A lone phenylalanine sat among acidic and basic side chains on a helical face of the target, a bacterial DUF2293 domain-containing protein. The binder was a nanobody (VHH) of 114 residues.

Target sequence: MSAQKSPLTFTPGPNPTSVRAADGRVLTIPEGWELLPPGDAGLTRRVKLAGDHWVVQEKQGRRVFSRGVWTSAATIARIRAELEAERSTEQYAKRKESDANRRDRVQAEYVDDFFGAVLSFLAFHPAHAELADRLARAVADHATPVGSGTVARTKRIPVEQRAEAAVIAWMRHQTTAYDSMPIPRVKGKRREVRRQLAQRSQELLARYRREQSTPEACPLKKALAIDDRPGGPSDKP

Starting nanobody: DVQLQESGGGLVQAGGSLRLSCAASGSTYPVGNGGWWRQAPGKEREFVARILKNRRTQLADSVKGRFTISIDSAENTLALQMNRLKPEDTAVYYCFAYSGQRYWGQGTQVTVSS

Modelled complex:
């Protein structure tokens, strides 16, 4: 009777250390056995192959759920240690290579996506293409600083909206006196100042959407002239 | 390190066509931010075309309808198809690509005879 083959599948018994056979008999867990809970298919597979084991399943409604595998605690411990050692060595090597490649790719993709979104938002006339490139690079460098190691992708805000906000913020700090201007400590005042400066920045950007040249004293040209040489067309004499 | 090399320039009669190619060496070029500038003798460099990673393009007004910019992912090249060429298109054409910074090619001569 107890020498049944193949059907080593049970349901939970009336207490934590018992199981119920298909014929309704309640069996007590053998001495030295431990429950391996579900969740690690590789570990579970190896434990099942290593020796005698009892599979526990439970029916909830029409579905059957695994509740784990009872088997020797020594077997579980040995195989867990072996598998952890294998996974540490293999997973470490794969993770190290994969993390480095993934980090580089994620950074490059983010920078390219963001740079393109900035250029699309600017929509400068082609006559101003060099200035557009310099502005887009300056904005992208601010948003993805060298050595940060982190590029946070927002799931809620489209890259186009982030690019617009980044341009307006960059211009506020680089083309106005916002950082040093006195702003009364009145509820809503700082937000109103930012709104006014944003409107001025939009008006300034709009000038570059036409072919016509812009004033020599343009705050945007001044802010970008401080940057290192862009590697574009000839500068000056 | 990204290096860019243009090819496909030459002499062509007005109304003819040329296809410029820009081959990148380096792992980052296929990301699609790149384009073309040109410089005619005695003139400042002039923007011609760009293509962004999202495949949107921008062309100078002087070349709209005649030039097309594309990326060949299989060959990792940036291409400029130039149709209905005019003598005013005569220039040295430089490709550029952006990958963290802007890289320039060495230039290829395009000459359009009347």

All structures and binding outcomes described here were computed, not measured. Each round made one or more substitutions in the current lead, the best design up to that point, and compared the variant with it. Residues are numbered sequentially along each chain, not by an antibody convention. The starting nanobody could not be placed on the target with confidence, so it offered no contacts to reason from.

## Round 1: V31H

V31H, in the binder's CDR1, was predicted to be unfavorable for binding. A small, branched hydrophobic side chain became a polar ring. Neither version had a reliable position on the target, so no contact explained the decline, and the starting design remained the current lead.

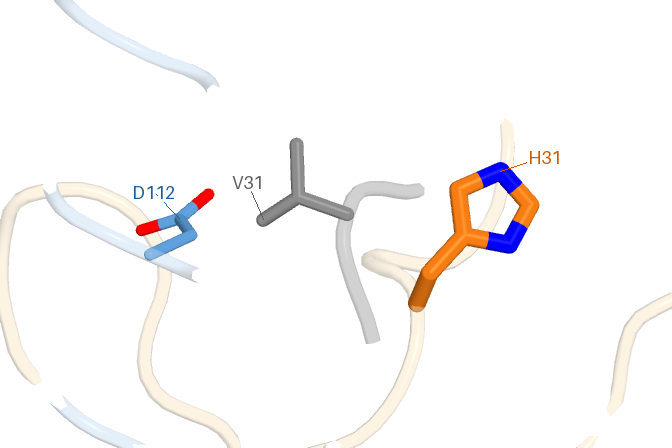
V31H is shown near target D112, with the old side chain in gray, the new one in orange and the target residue in blue. Each close-up shows one of several predicted models, with close polar atoms joined by dashes; a bond that most other predictions lack is treated as absent in the text.

## Round 2: R102I

The R102I variant was modelled to bind worse. The substitution removed a positive charge and its hydrogen-bond donors from CDR3, leaving a shorter hydrocarbon. The binding mode stayed uncertain, and R102 was kept.

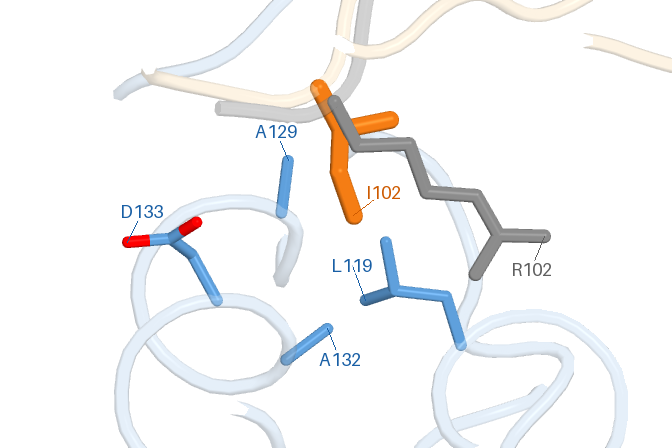
R102I is shown with target L119, A129, A132 and D133, the old binder laid onto the new pose.

## Round 3: R50G+G100V+R102F

Relative to the current lead, R50G+G100V+R102F made the nanobody a poorer predicted binder. It stripped arginines from CDR2 and CDR3 and added hydrophobic bulk to CDR3, partly in place of a flexible glycine. No dependable complex emerged, and the loss could not be assigned to any single substitution.

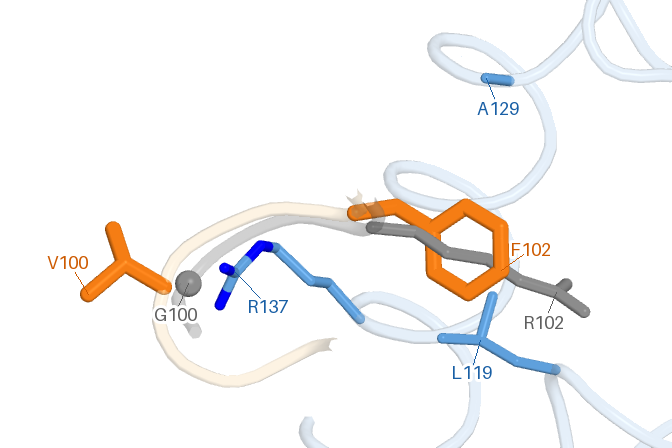
R102F and G100V are shown with target L119, A129 and R137, the old binder laid onto the new pose.

## Round 4: V31N+L52T+K53R

For V31N+L52T+K53R, the computed verdict was an impaired binder. Hydrophobic residues in CDR1 and CDR2 became polar, while position 53 kept its positive charge. The placement remained too uncertain to suggest a cause, and the set was dropped.

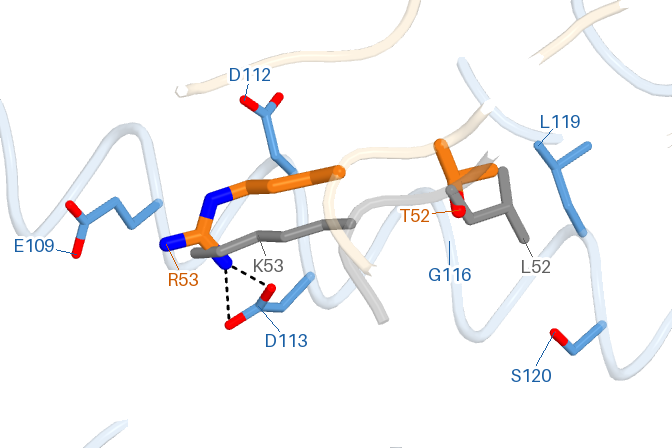
K53R and L52T are shown with target E109, D112, D113, G116, L119 and S120.

## Round 5: V31E

When V31E was put into the binder, predicted affinity fell. Glutamate, like histidine before it, served less well than valine at this CDR1 position. That may have reflected a preference for a small nonpolar residue, though there was no trustworthy interface to check the idea against.

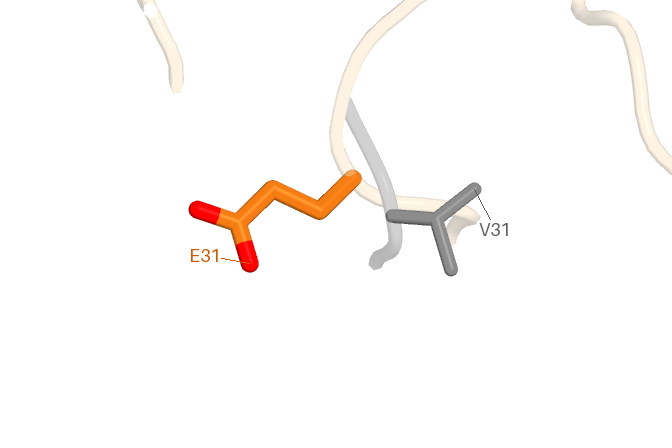
V31E is shown with the old binder laid onto the new pose and no target residue close enough to draw.

## Round 6: N33R+L52I+K53S

N33R+L52I+K53S was computed to be unfavorable. It added a positive charge to CDR1, removed one from CDR2 and altered the branching of the neighboring hydrophobic side chain. The nanobody still found no well-defined seat on the target, and none of these changes was carried forward.

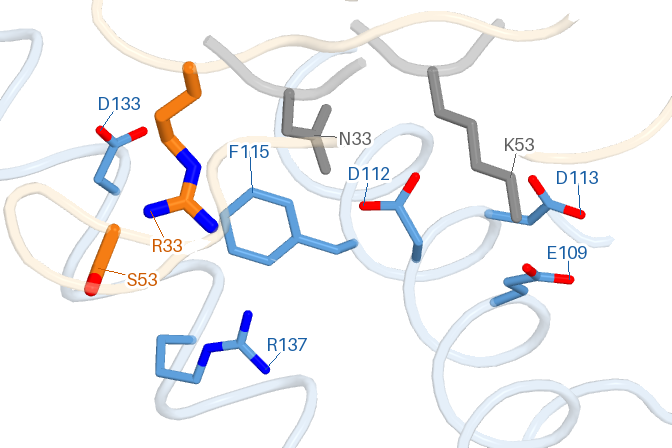
N33R and K53S are shown with target E109, D112, D113, F115, D133 and R137.

## Round 7: L59V

The L59V variant was expected to bind worse. This conservative change shortened a hydrophobic side chain at the end of CDR2. With no credible contacts before or after, the result went unexplained, and leucine stayed.

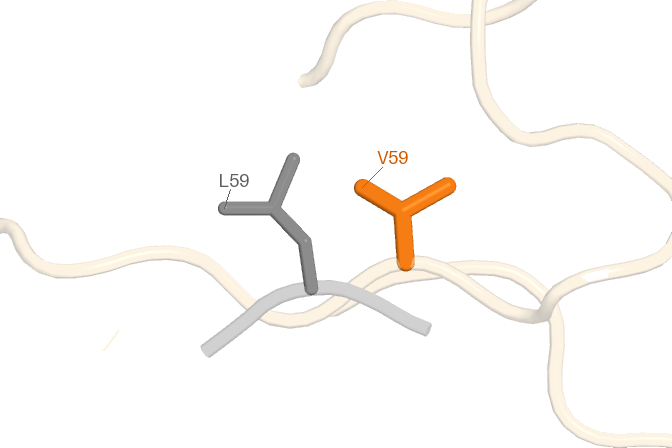
L59V is shown with no target residue near enough to draw.

## Round 8: R50E+K53I+G100M

Compared with the current lead, R50E+K53I+G100M gave a poorer predicted binder. CDR2 had one positive charge reversed and another removed, while CDR3 gained a long nonpolar side chain. The complex was again unresolved, so the starting design continued as the current lead.

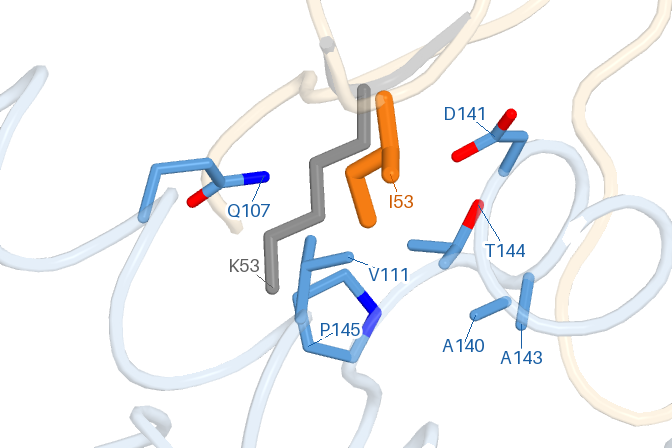
K53I is shown with target Q107, V111, A140, D141, A143, T144 and P145, the old binder laid onto the new pose.

## Round 9: Y98W

For Y98W, the computed verdict was a greatly improved binder. The nanobody now took up a well-defined position, with W98 of CDR3 resting against target F115, D133 and R137.

Tryptophan offers a broad, flat surface that can lie against both an aromatic ring and the stems of charged side chains, which plausibly suited this mixed patch. Since the parent had no reliable placement, however, the contacts could not show what tyrosine had lacked. The Y98W variant became the current lead.

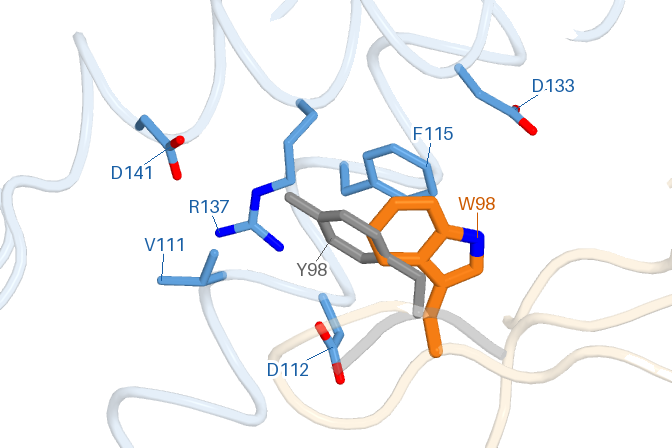
Y98W is shown with target V111, D112, F115, D133, R137 and D141.

## Round 10: R50G

When R50G was introduced, predicted affinity fell sharply. In the current lead, R50 of CDR2 lay against target L119, hydrogen-bonded to the backbone of A129 and formed a salt bridge with D133. With glycine there, the whole binder lost its defined placement.

Arginine combines a hydrocarbon stem with a charged tip, so it could serve nonpolar and acidic neighbors at once. Glycine offered neither and may also have loosened the backbone. R50 was retained.

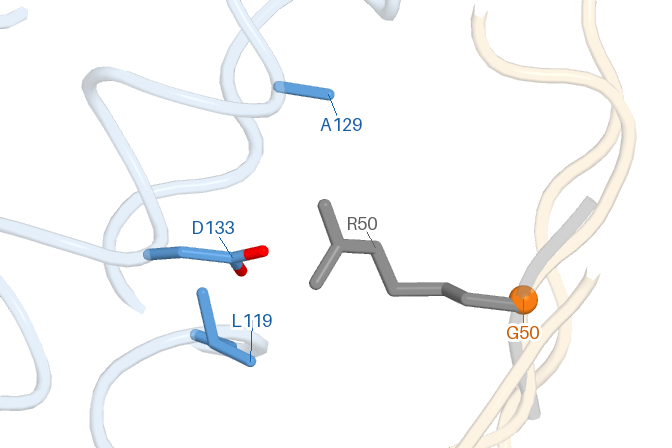
R50G is shown with target L119, A129 and D133, the variant laid onto the earlier design's pose.

## Round 11: N54G

N54G, in CDR2, was predicted to be favorable. N54 had hydrogen-bonded to target S120, whereas G54 made no lasting contact. The gains appeared next door, where binder R55 formed a salt bridge with target D113 and settled against G116 and A117. Meanwhile, binder K53 lost its salt bridge with target E109 and its contact with D113, and binder R50 lost its hydrogen bond to the backbone of target A129.

Glycine permits backbone angles that strain most residues, and it probably let the loop turn R55 toward the helix. Giving up a direct contact can thus pay when a neighbor gains a better position. N54G joined Y98W in the current lead.

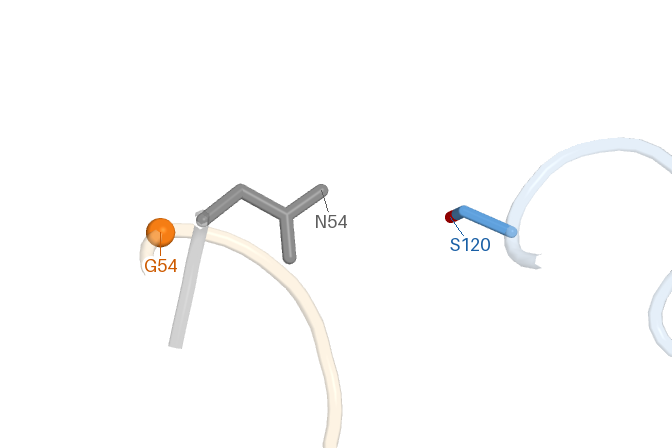
N54G is shown with target S120.

## Round 12: Y29L

The Y29L variant was modelled to bind far worse. Y29 of CDR1 had lain across target R105, A108, E109 and D112, with a hydrogen bond to D112. The leucine variant could no longer be positioned reliably.

Leucine kept some hydrophobic character but lacked both the flat ring and the hydroxyl. This largely charged stretch of helix apparently called for more than nonpolar bulk, and Y29 stayed.

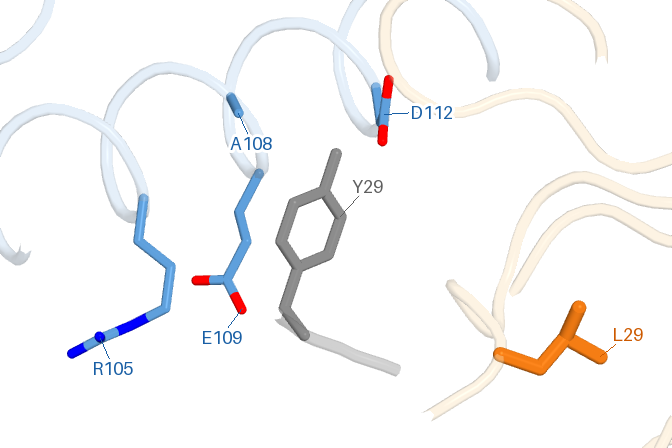
Y29L is shown with target R105, A108, E109 and D112, the variant laid onto the earlier design's pose.

## Round 13: K53R+R56P+W98Y

Relative to the current lead, K53R+R56P+W98Y made the nanobody a better predicted binder. In CDR2, position 53 had no stable target contact as either lysine or arginine, and P56 only grazed target S120 where R56 had held nothing. In CDR3, W98 had by now been resting on target F115 alone. The restored Y98 reached F115, L119 and D133 and hydrogen-bonded to D133.

Elsewhere, framework W37 gained contact with target G232 and P233, although binder R45 came close to the like-charged target K236. Binder R50 lost its salt bridge with target D133, and binder Q58 left target P126.

Tyrosine may have fitted better once CDR2 had changed, and proline may have stiffened that loop, but no variant separated these effects. Tryptophan was evidently not required in this setting, despite its earlier benefit. All three substitutions entered the current lead.

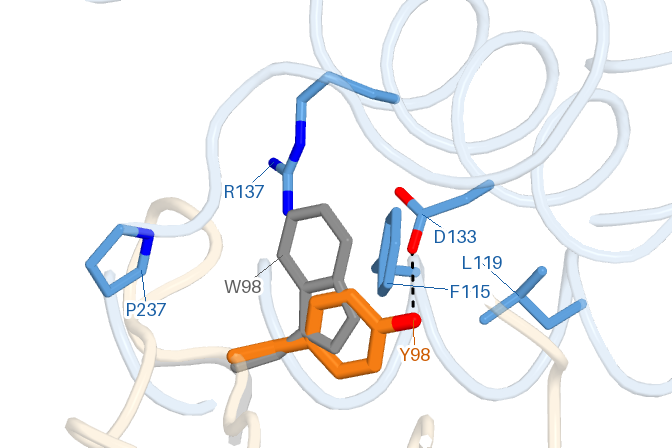
W98Y is shown with target F115, L119, D133, R137 and P237.

## Round 14: Y29K

For Y29K, the computed verdict was an impaired binder. K29 still touched target E109 and replaced the hydrogen bond to D112 with a salt bridge, but gave up tyrosine's contacts with R105 and A108. Farther away, binder W37 parted from target G232 and P233, and binder R45 lost its hydrogen bond to the P233 backbone.

A charge complementary to D112 seemed insufficient to replace the ring's coverage of the helix. Together with the leucine result, this suggested that the position benefited from both shape and polarity. Y29 was kept.

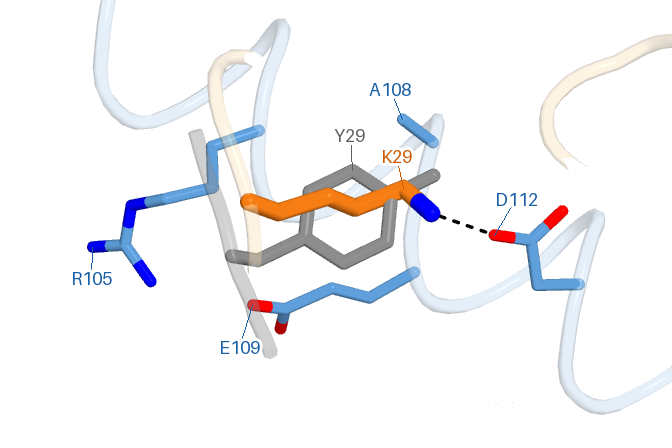
Y29K is shown with target R105, A108, E109 and D112.

## Round 15: G100F

When G100F was put into CDR3, predicted affinity dropped steeply. The backbone of G100 had hydrogen-bonded to target D112 and R137. F100 leaned on target A108 and V111 instead, and those bonds disappeared. Binder W37 also lost contact with target G232, and binder W104 lost its hydrogen bond to target D235.

The absence of a side chain had probably allowed the loop's backbone to approach the target closely, and the new hydrophobic contacts did not appear to repay that loss. G100 was retained.

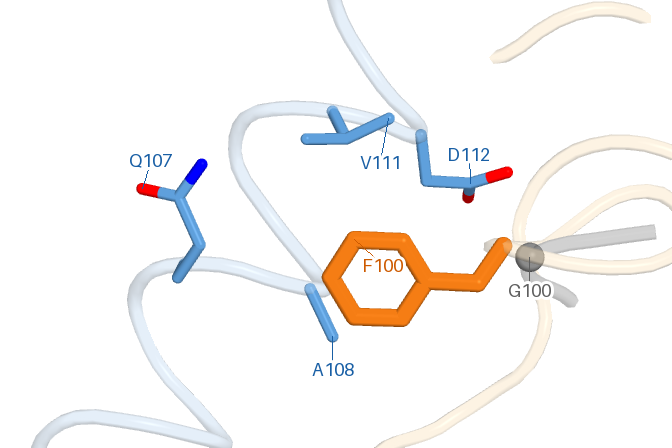
G100F is shown with target Q107, A108, V111 and D112.

## The final design

The best design was the current lead from round 13. It had a confidently modelled interface and was predicted to bind far better than the start. Because position 98 had returned to tyrosine, its net change was only K53R+N54G+R56P, all in CDR2.

Final nanobody: DVQLQESGGGLVQAGGSLRLSCAASGSTYPVGNGGWWRQAPGKEREFVARILRGRPTQLADSVKGRFTISIDSAENTLALQMNRLKPEDTAVYYCFAYSGQRYWGQGTQVTVSS

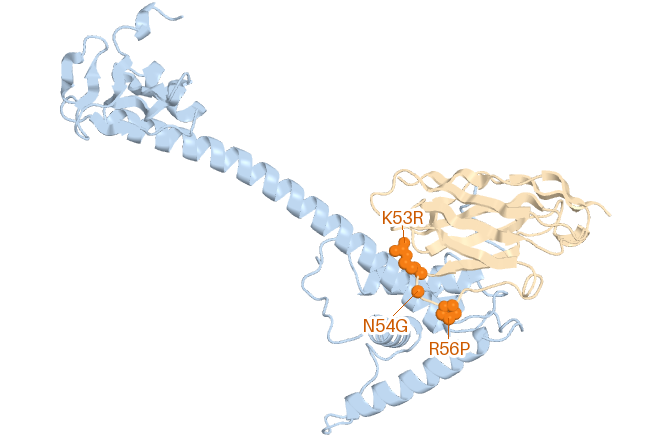
The whole final complex is shown with the target in pale blue, the binder in pale orange and the side chains that differ from the start as orange spheres.

## What the target wanted

The predictions favored a binder with tyrosine at 29 to cover the target helix from R105 to D112, arginine at 50 against target L119, and glycine at 100 to offer its backbone to target D112 and R137. Single substitutions supported each of these. Position 98 met target F115 with an aromatic ring, either tryptophan or tyrosine depending on the surrounding sequence. Glycine was favored at 54, apparently helping binder R55 reach target D113 and, in the final complex, E160.

Other modelled contacts were less directly tested. Binder L52 lay against target G116, L119 and S120, and binder R102 formed salt bridges with target E130, D133 and D235. The framework also took part, with F47 against target P126 and A129, and W37, R45, Y94 and W104 along the target's C-terminal tail.

The predictions argued against trading Y29 for leucine or lysine, removing the side chain of R50, or adding bulk at G100. Overall, they favored aromatic rings against the helices, arginines beside the acidic patches, and glycine where a loop needed to turn or draw close.